# Fitting an antibody to a DUF4237 domain

This site poses a problem of mixed chemistry. Arginines, lysines and glutamates lie among exposed aromatic and aliphatic side chains, so a binder must cover nonpolar surface without stranding the polar groups beside it. The target is a DUF4237 domain-containing protein from an unclassified Corynebacterium, possibly just one domain of it, and the binder is an antibody Fv.

Target sequence: MMKDLPEGKVLDRIGNLNGKFLGDAGDSFPMRSMHPDRPFEKYTKVVRTDKPLPDDIRVRFGEIAPAFEQPGGGTQYIFERITGIGKNGPEVELVSLQELIKLKIFRKVV

Starting binder: VH: QVQLQQSGPGLVKPSGTLSLTCAVSGASDPDDFRWSWVRQSPGRGLEWIGGIDDDGFTFYSPSLKSRVTMSVDQPKNQFSLHLTSVTAADTAVYYCARQEDDIAYWGQGTLVTVSS VL: DIQLTQSPSSLSVSVGDRVTITCRASQAAGFNLAWYQQKPGKAPKLLLYAIYVHHSGVPSRFSGSGSGTDFTLTISSLQPEDFATYYCQHWSGRMFFGGGTKVEIK

The two are predicted to dock like this:
Amino acid sequence: MMKDLPEGKVLDRIGNLNGKFLGDAGDSFPMRSMHPDRPFEKYTKVVRTDKPLPDDIRVRFGEIAPAFEQPGGGTQYIFERITGIGKNGPEVELVSLQELIKLKIFRKVV
Amino acid sequence: QVQLQQSGPGLVKPSGTLSLTCAVSGASDPDDFRWSWVRQSPGRGLEWIGGIDDDGFTFYSPSLKSRVTMSVDQPKNQFSLHLTSVTAADTAVYYCARQEDDIAYWGQGTLVTVSS
Amino acid sequence: DIQLTQSPSSLSVSVGDRVTITCRASQAAGFNLAWYQQKPGKAPKLLLYAIYVHHSGVPSRFSGSGSGTDFTLTISSLQPEDFATYYCQHWSGRMFFGGGTKVEIK
């Protein structure tokens, strides 16, 4: 199933902007399997703009695994760039949050 | 490129303390990394021992938690393992690993034998 | 905690064969699944991360697929240097490894 994200969808990330795994900002921290005692210092929230995804970029989503005695079940997102066609189908690389912002697919939320 | 070099004794007496150090050179990301120790033995396969994240948060395997201590010396880019009260079951090849983003880099491995 | 079960535990195969190795997670693993190759006396070497993304320098004959709880590593045409043990790995603050699959010469 190929899905795009609607304009206004809010994603987030705990970690620096070079990371490639994004969370759903609407999911609770237990749904993201965050350790309950861990402080986090690097947090970025972004919102999907109205810019269409480039033809070579696509989004995938998946369910977050349980960890740290937390249930998981929240949504994790990755963005792929197609780098070529291999013997077993398209070959891809992951697109960082920093690049998604540079491409104006997302903008930071203050 | 990120390179990990392990050091420490390969022979430890029963009831003693296993101590290993891992030094990183060429590290590229000071803000988003994770250190881990992993060991490997014929009977257990690859077994995660514990780790420390870039913000200093430390977590250990529940089965080893009572005997394990890890530390980071940030100025020296060194990551250490101490495992106390060792028995023959702790004989294994010990690896340090450093994950930056999605990529894990591994040390060369140290065979540690627990024997009198 | 998530558990990873690999199958088969070993394979006897010939150069040129197509090899398929499966990894089953006890719960959905998201995209946090990697495949490693390990040769005797060496540290594990990353092949694929995020289920199907090639690490630098990994030949195109290696491919990954799967989602949810079921994941597969495929070697489309086995080469002599591919005889090794293969592990799946999940990370979520902790590292979890499959039991390994030894690929041997028939």
């Amino acid at each position: 199933m190929m899905k795009d994200l609607p304009e206004g969808k809010v994603l987030d990330r705990i970690g620096n902007l070079n990371g490639k795994f994004l969370g759903d900002a609407g999911d609770s921290f237990p749904m993201r399997s965050m350790h309950p005692d861990r402080p986090f210092e690097k947090y970025t929230k972004v919102v999907r703009t109205d810019k269409p995804l480039p033809d070579d970029i696509r989004v995938r989503f998946g369910e977050i695994a349980p960890a740290f005695e937390q249930p998981g079940g929240g949504t994790q997102y990755i963005f792929e760039r197609i780098t070529g066609i291999g013997k077993n189908g398209p070959e891809v690389e992951l697109v960082s949050l920093q690049e998604l912002i540079k491409l104006k697919i997302f903008r930071k939320v203050v | 490129q990120v390179q990990l070099q392990q050091s420490g004794p390969g022979l430890v007496k029963p009831s003693g303390t296993l101590s290993l150090t891992c030094a990183v050179s060429g590290a590229s990301d000071p803000d988003d990394f994770r250190w881990s120790w992993v060991r490997q033995s014929p009977g257990r396969g690859l077994e995660w021992i514990g780790g420390i994240d870039d913000d200093g948060f430390t977590f250990y395997s529940p089965s080893l938690k009572s005997r394990v201590t890890m530390s980071v010396d940030q100025p020296k880019n060194q990551f250490s393992l101490h495992l106390t009260s060792v028995t023959a079951a702790d004989t294994a090849v010990y690896y340090c690993a450093r994950q930056e983003d999605d990529i894990a880099y591994w040390g060369q491995g140290t065979l540690v034998t627990v024997s009198s | 905690d998530i558990q990873l079960t690999q199958s088969p535990s070993s394979l006897s195969v010939s150069v040129g064969d197509r090899v398929t190795i499966t990894c089953r997670a006890s719960q959905a693993a998201g995209f946090n699944l990697a495949w490693y190759q390990q040769k005797p006396g060496k540290a594990p070497k990353l092949l694929l991360y995020a289920i199907y993304v090639h690490h630098s320098g990994v030949p195109s004959r290696f491919s990954g697929s799967g989602s949810g709880t079921d994941f597969t590593l495929t070697i489309s045409s086995l080469q002599p240097e591919d005889f090794a043990t293969y592990y799946c790995q999940h990370w979520s603050g902790r590292m979890f490894f499959g039991g390994g699959t030894k690929v041997e010469i028939k």

All structures and effects here come from comparing computed models of the interface, not from measurement. Numbering runs sequentially along each chain. Binder residues are marked VH or VL, and unmarked residues belong to the target. Each mutant is compared with the baseline, the best design so far.

## The patch around target Phe68

Problem: VL Gly93, in CDR-L3, only grazes Phe68. What does VL Gly93→Trp do?

Solution: Predicted affinity decreases. The tryptophan reaches His35 and Phe68, but VH Phe59 loses Phe68 and VH Asp53 no longer lies against Arg38. The large ring probably competes with VH for this patch.

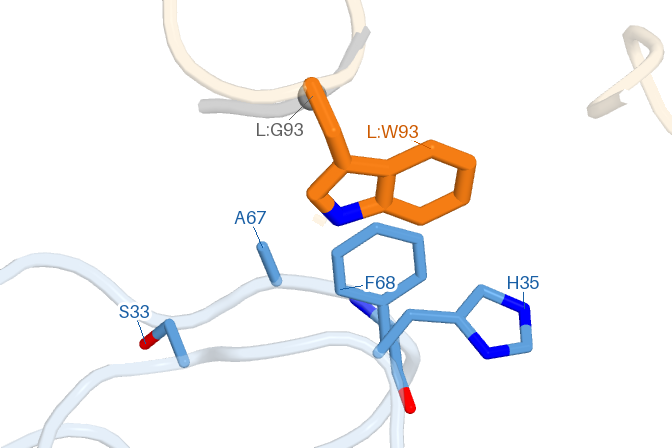
VL Gly93→Trp near target His35 and Phe68, with the old side chain gray, the new one orange and target residues blue. These views use one predicted model apiece and draw its polar contacts as dashes; a bond that most other predictions lack is treated as absent in the text.

Problem: VH Asp53, in CDR-H2, rests against Arg38 and forms a salt bridge with it. How does VH Asp53→Tyr fare?

Solution: Predicted affinity increases, and this mutant becomes the baseline. The salt bridge is gone, but the tyrosine touches both Arg38 and Phe68. VL Ser92 gains a hydrogen bond to the Pro66 backbone, and VH Arg34 no longer sits near the like-charged Arg38. An aromatic ring plausibly suits both the flat guanidinium group and the neighboring phenyl ring.

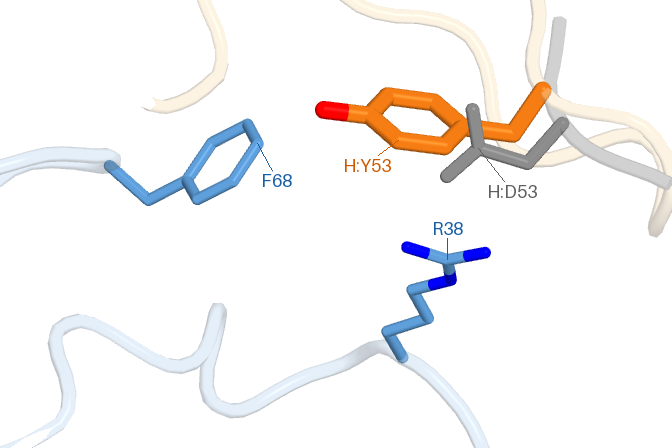
VH Asp53→Tyr with target Arg38 and Phe68.

## CDR-L1 and the target's strands

Problem: VL Asn32 hydrogen-bonds to Gln76. What follows from VL Asn32→Arg?

Solution: A large decrease in predicted affinity follows. The arginine lies against Phe21 and the bond to Gln76 disappears. The long, charged side chain seems unable to match the geometry of the short amide.

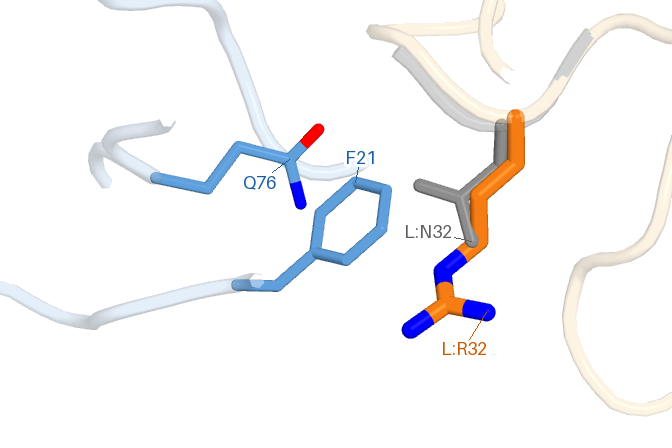
VL Asn32→Arg with target Phe21 and Gln76.

Problem: VL Ala29 has only glancing contact with Glu63 and Ala65. What is the effect of VL Ala29→Ile?

Solution: The substitution increases predicted affinity and joins the baseline. The isoleucine's own contacts remain faint, so they do not explain the gain. Elsewhere, VL Tyr49 meets Leu94 and the VL Ala50 backbone bonds to Arg60, while a few contacts lapse, including the VL Phe31 backbone bond to Gln76. The branched side chain may change how VL is seated.

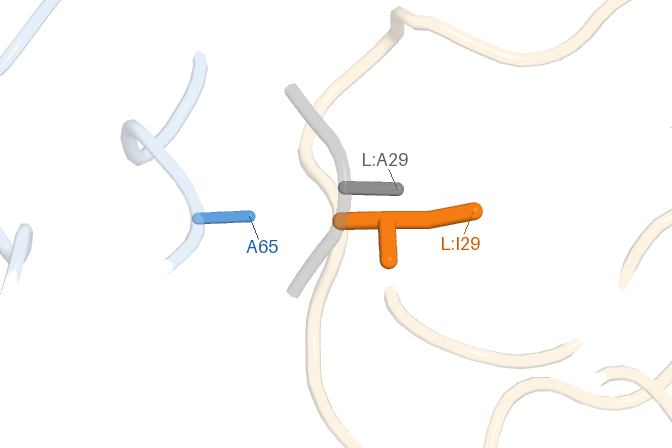
VL Ala29→Ile beside target Ala65.

## CDR-H1 and the CDR3 loops

Problem: VH Asp31, in CDR-H1, touches Asn16 and Asn18, bonding to the former through its own backbone and also to the latter. Does VH Asp31→Glu matter?

Solution: Predicted affinity stays about the same, and the baseline stands. The glutamate only brushes Asn16, which suggests that the aspartate's bonds add little overall.

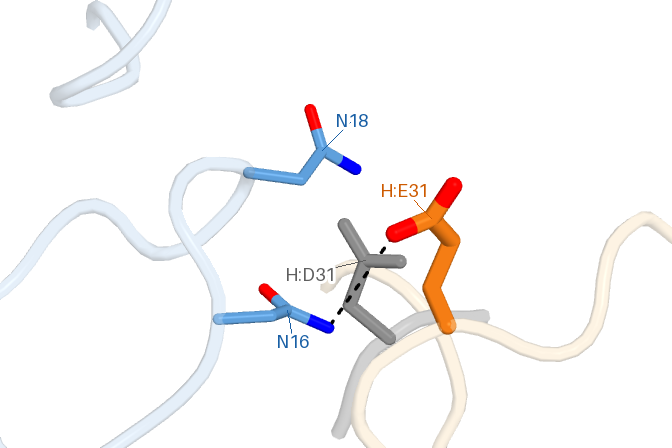
VH Asp31→Glu with target Asn16 and Asn18.

Problem: VH Asp102, in CDR-H3, lies against Phe21. What happens with VH Asp102→Gln?

Solution: There is no clear change in predicted affinity, so the aspartate stays. Glutamine keeps the Phe21 contact, which apparently needs no charge. VH Asp101 gains a bond to the Lys20 backbone, while VH Phe57 loses Phe68.

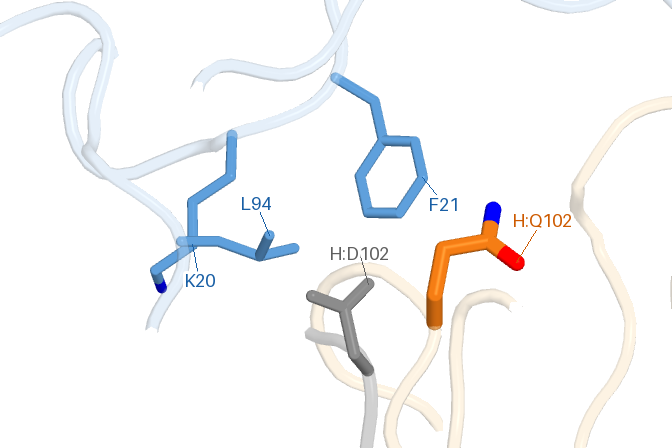
VH Asp102→Gln with target Lys20, Phe21 and Leu94.

Problem: VL Ser92, in CDR-L3, hydrogen-bonds to the Pro66 backbone. How does VL Ser92→His compare?

Solution: The mutant is level with the baseline in predicted affinity and is not kept. Histidine exchanges the bond for contact with Ile64, while VH Asp31 gains Lys42 and VH Phe57 loses Phe68. These changes may roughly cancel.

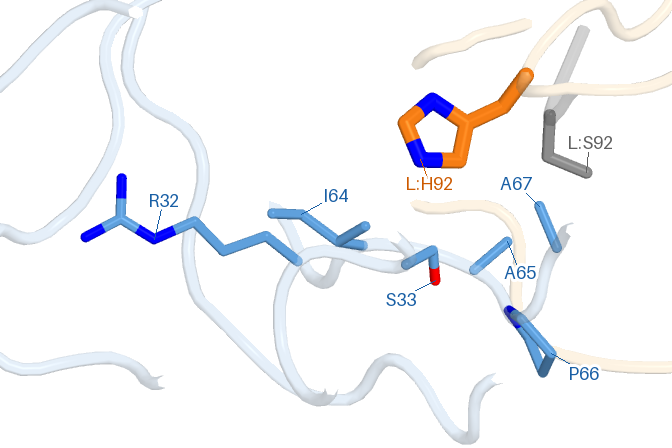
VL Ser92→His near target Ile64, Pro66 and Ala67.

Problem: VH Asp31 still bonds to Asn16 and Asn18. What does reversing its charge with VH Asp31→Arg do?

Solution: Predicted affinity hardly moves, and the baseline is retained. The arginine just skims Asn16, VH Asp32 loses its salt bridge to Arg13, and VH Phe57 loses Phe68. Since glutamate and arginine fare alike, charge seems unimportant at this position.

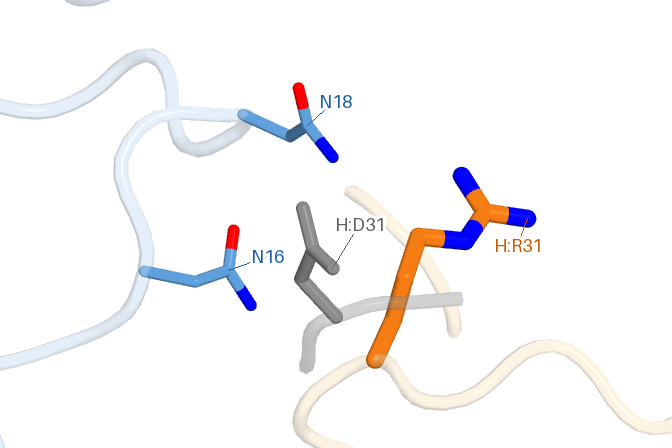
VH Asp31→Arg with target Asn16 and Asn18.

## Around target Gln76, Arg38 and Asn16

Problem: VL Asn32 has Gln76 as its hydrogen-bond partner. What comes of VL Asn32→Phe?

Solution: This substitution decreases predicted affinity, though less than arginine does. The ring touches Phe21 and Gln76 but cannot make the bond. Both replacements are larger and both lose that bond, so a compact polar side chain is probably what fits.

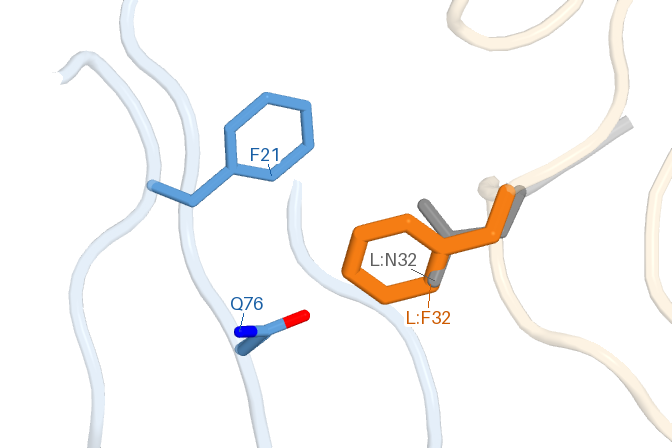
VL Asn32→Phe with target Phe21 and Gln76.

Problem: VH Phe57, in CDR-H2, nestles against His35, Arg38 and Phe68. What does adding a hydroxyl through VH Phe57→Tyr do?

Solution: Predicted affinity decreases sharply. The complex no longer has a reliable modelled arrangement, so new contacts cannot be read. The hydroxyl might lack room or a polar partner, but that is conjecture.

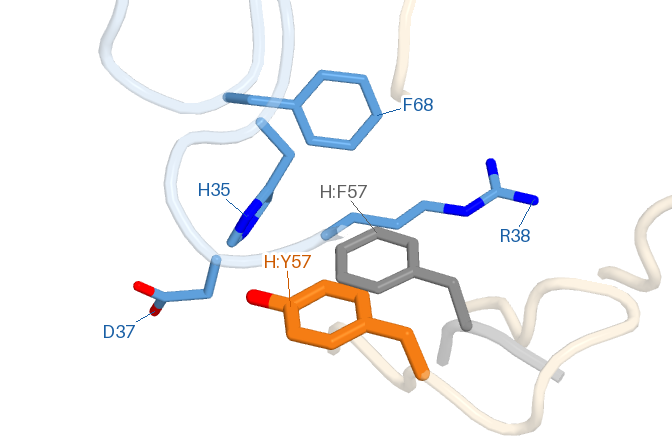
VH Phe57→Tyr with target His35, Asp37, Arg38 and Phe68.

Problem: VH Asp54 forms a salt bridge with Arg38 in the baseline. How does VH Asp54→Trp turn out?

Solution: Predicted affinity is essentially unchanged, and the mutant is set aside. The tryptophan finds no consistent partner. VH Asp29 and VH Asp32 pair with Lys42, perhaps offsetting the lost Arg38 and Arg13 salt bridges and the loss of Phe68 by VH Tyr53 and VH Phe57.

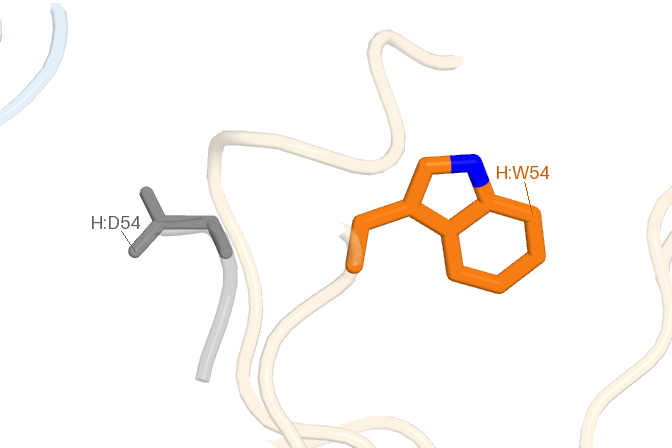
VH Asp54→Trp, with the old binder laid onto the new pose and no target residue near enough to draw.

Problem: VH Pro30, in CDR-H1, makes no lasting contact with the target. What does VH Pro30→Glu do?

Solution: An increase in predicted affinity makes this the new baseline. The glutamate's backbone bonds to Asn16 and VH Asp32 settles against Gly15, although VH Asp54 gives up its salt bridge to Arg38. Proline restricts the backbone and lacks an amide hydrogen, so its removal may matter more than the added charge.

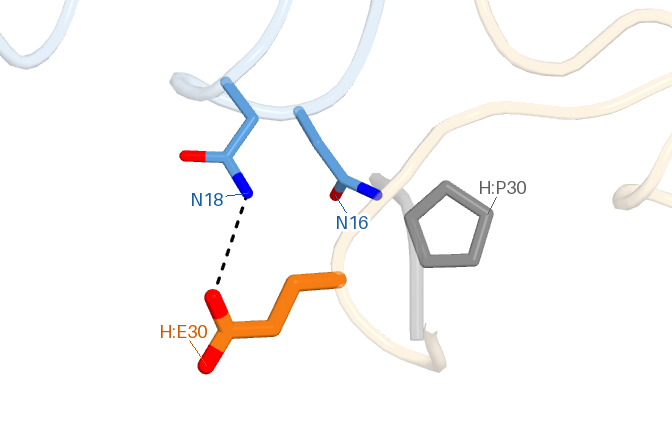
VH Pro30→Glu near target Asn16 and Asn18, with the old binder laid onto the new pose.

## CDR-L1 and CDR-L2

Problem: VL Ile29 lightly touches Glu63 and Ala65. What is the result of VL Ile29→His?

Solution: Predicted affinity decreases. Histidine sits more firmly against Ala65, and the VL Phe31 backbone bond to Gln76 returns. However, the VL Ala50 bond to Arg60 goes, as do the links from VH Asp31 to Asn18 and VH Asp101 to Lys20. This again suggests that the position acts through the seating of the binder.

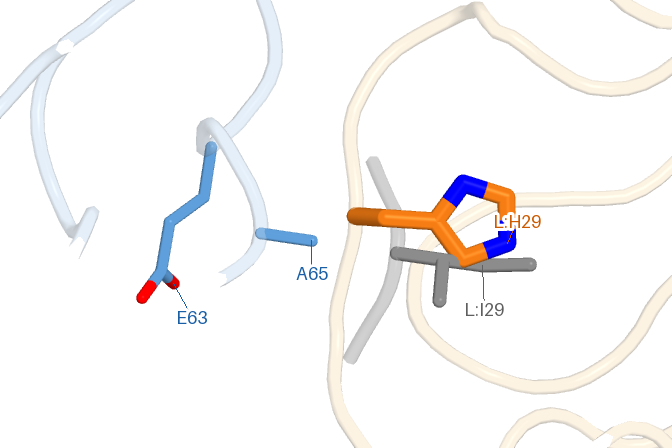
VL Ile29→His with target Glu63 and Ala65.

Problem: VL Val53, in CDR-L2, rests on Val92 and Leu94. How does VL Val53→Trp perform?

Solution: The decrease in predicted affinity is large. Tryptophan touches Arg58, Pro90 and Val92 and bonds to Glu80, but leaves Leu94. Across the interface, CDR-H1 loses hydrogen bonds to Asn16 and Asn18 and its contact with Gly15. The bulky ring probably shifts the whole binder, costing more than it gains locally.

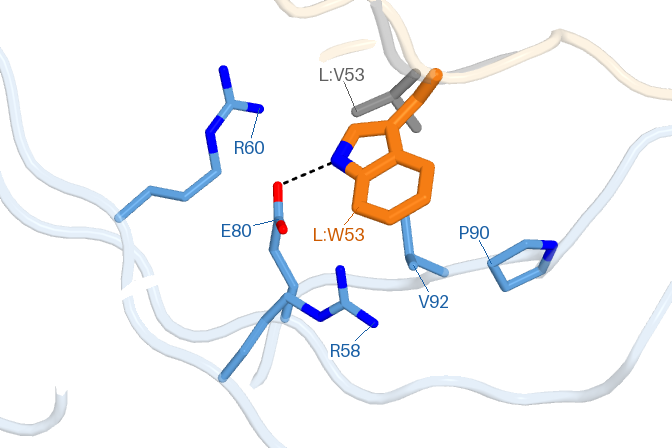
VL Val53→Trp with target Arg58, Glu80, Pro90 and Val92, the old binder laid onto the new pose.

Problem: VL Ala28 makes only marginal contact with Glu63 and Ala65. Does VL Ala28→Gly make a difference?

Solution: Predicted affinity holds steady, and alanine is retained. Glycine still grazes Ala65, and the salt bridge from VH Asp101 to Lys20 lapses. The methyl group appears to contribute little.

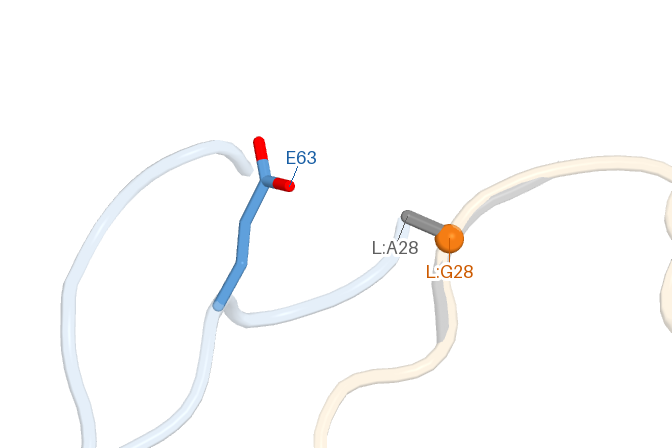
VL Ala28→Gly beside target Glu63.

## The whole interface

The best design carries VH Asp53→Tyr, VL Ala29→Ile and VH Pro30→Glu. Its predicted affinity is far above that of the starting binder, and its interface is modelled with confidence.

Final binder: VH: QVQLQQSGPGLVKPSGTLSLTCAVSGASDEDDFRWSWVRQSPGRGLEWIGGIYDDGFTFYSPSLKSRVTMSVDQPKNQFSLHLTSVTAADTAVYYCARQEDDIAYWGQGTLVTVSS VL: DIQLTQSPSSLSVSVGDRVTITCRASQAIGFNLAWYQQKPGKAPKLLLYAIYVHHSGVPSRFSGSGSGTDFTLTISSLQPEDFATYYCQHWSGRMFFGGGTKVEIK

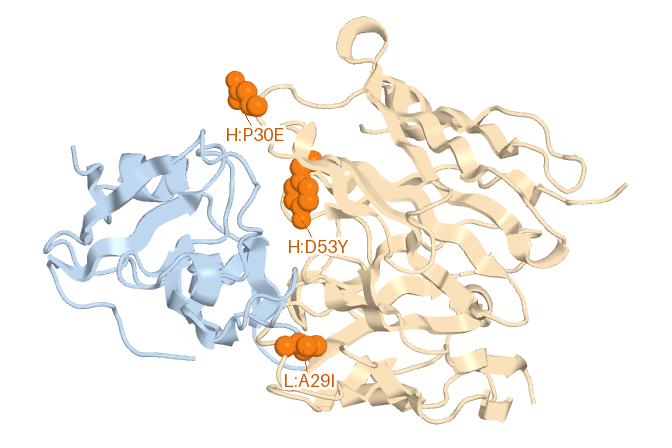
The final complex, with the target pale blue, the binder pale orange and side chains that differ from the start as orange spheres.

The predictions favor aromatic cover for the target's His35, Arg38 and Phe68, with tyrosine at VH 53 and phenylalanine at VH 57. Along the strands, they favor a short amide at VL 32 for Gln76, a small nonpolar side chain at VL 53 for Val92 and Leu94, and isoleucine at VL 29. Near Asn16, glutamate at VH 30 is preferred to proline.

Other modelled anchors are untested by substitution. VL Phe31 lies among Phe21, Arg60 and Ile78, VL Tyr52 bonds to Arg60 and Glu80, and VH Asp32, VH Asp55 and VH Asp101 pair with the target's basic residues. VH 31, VH 54, VH 102, VL 28 and VL 92 tolerate the changes tried.

The predictions argue against tryptophan at VL 53 or VL 93, long or aromatic side chains at VL 32, histidine in place of VL Ile29, and a hydroxyl on VH Phe57. Extra local contact is worth having here only when the rest of the interface stays well seated.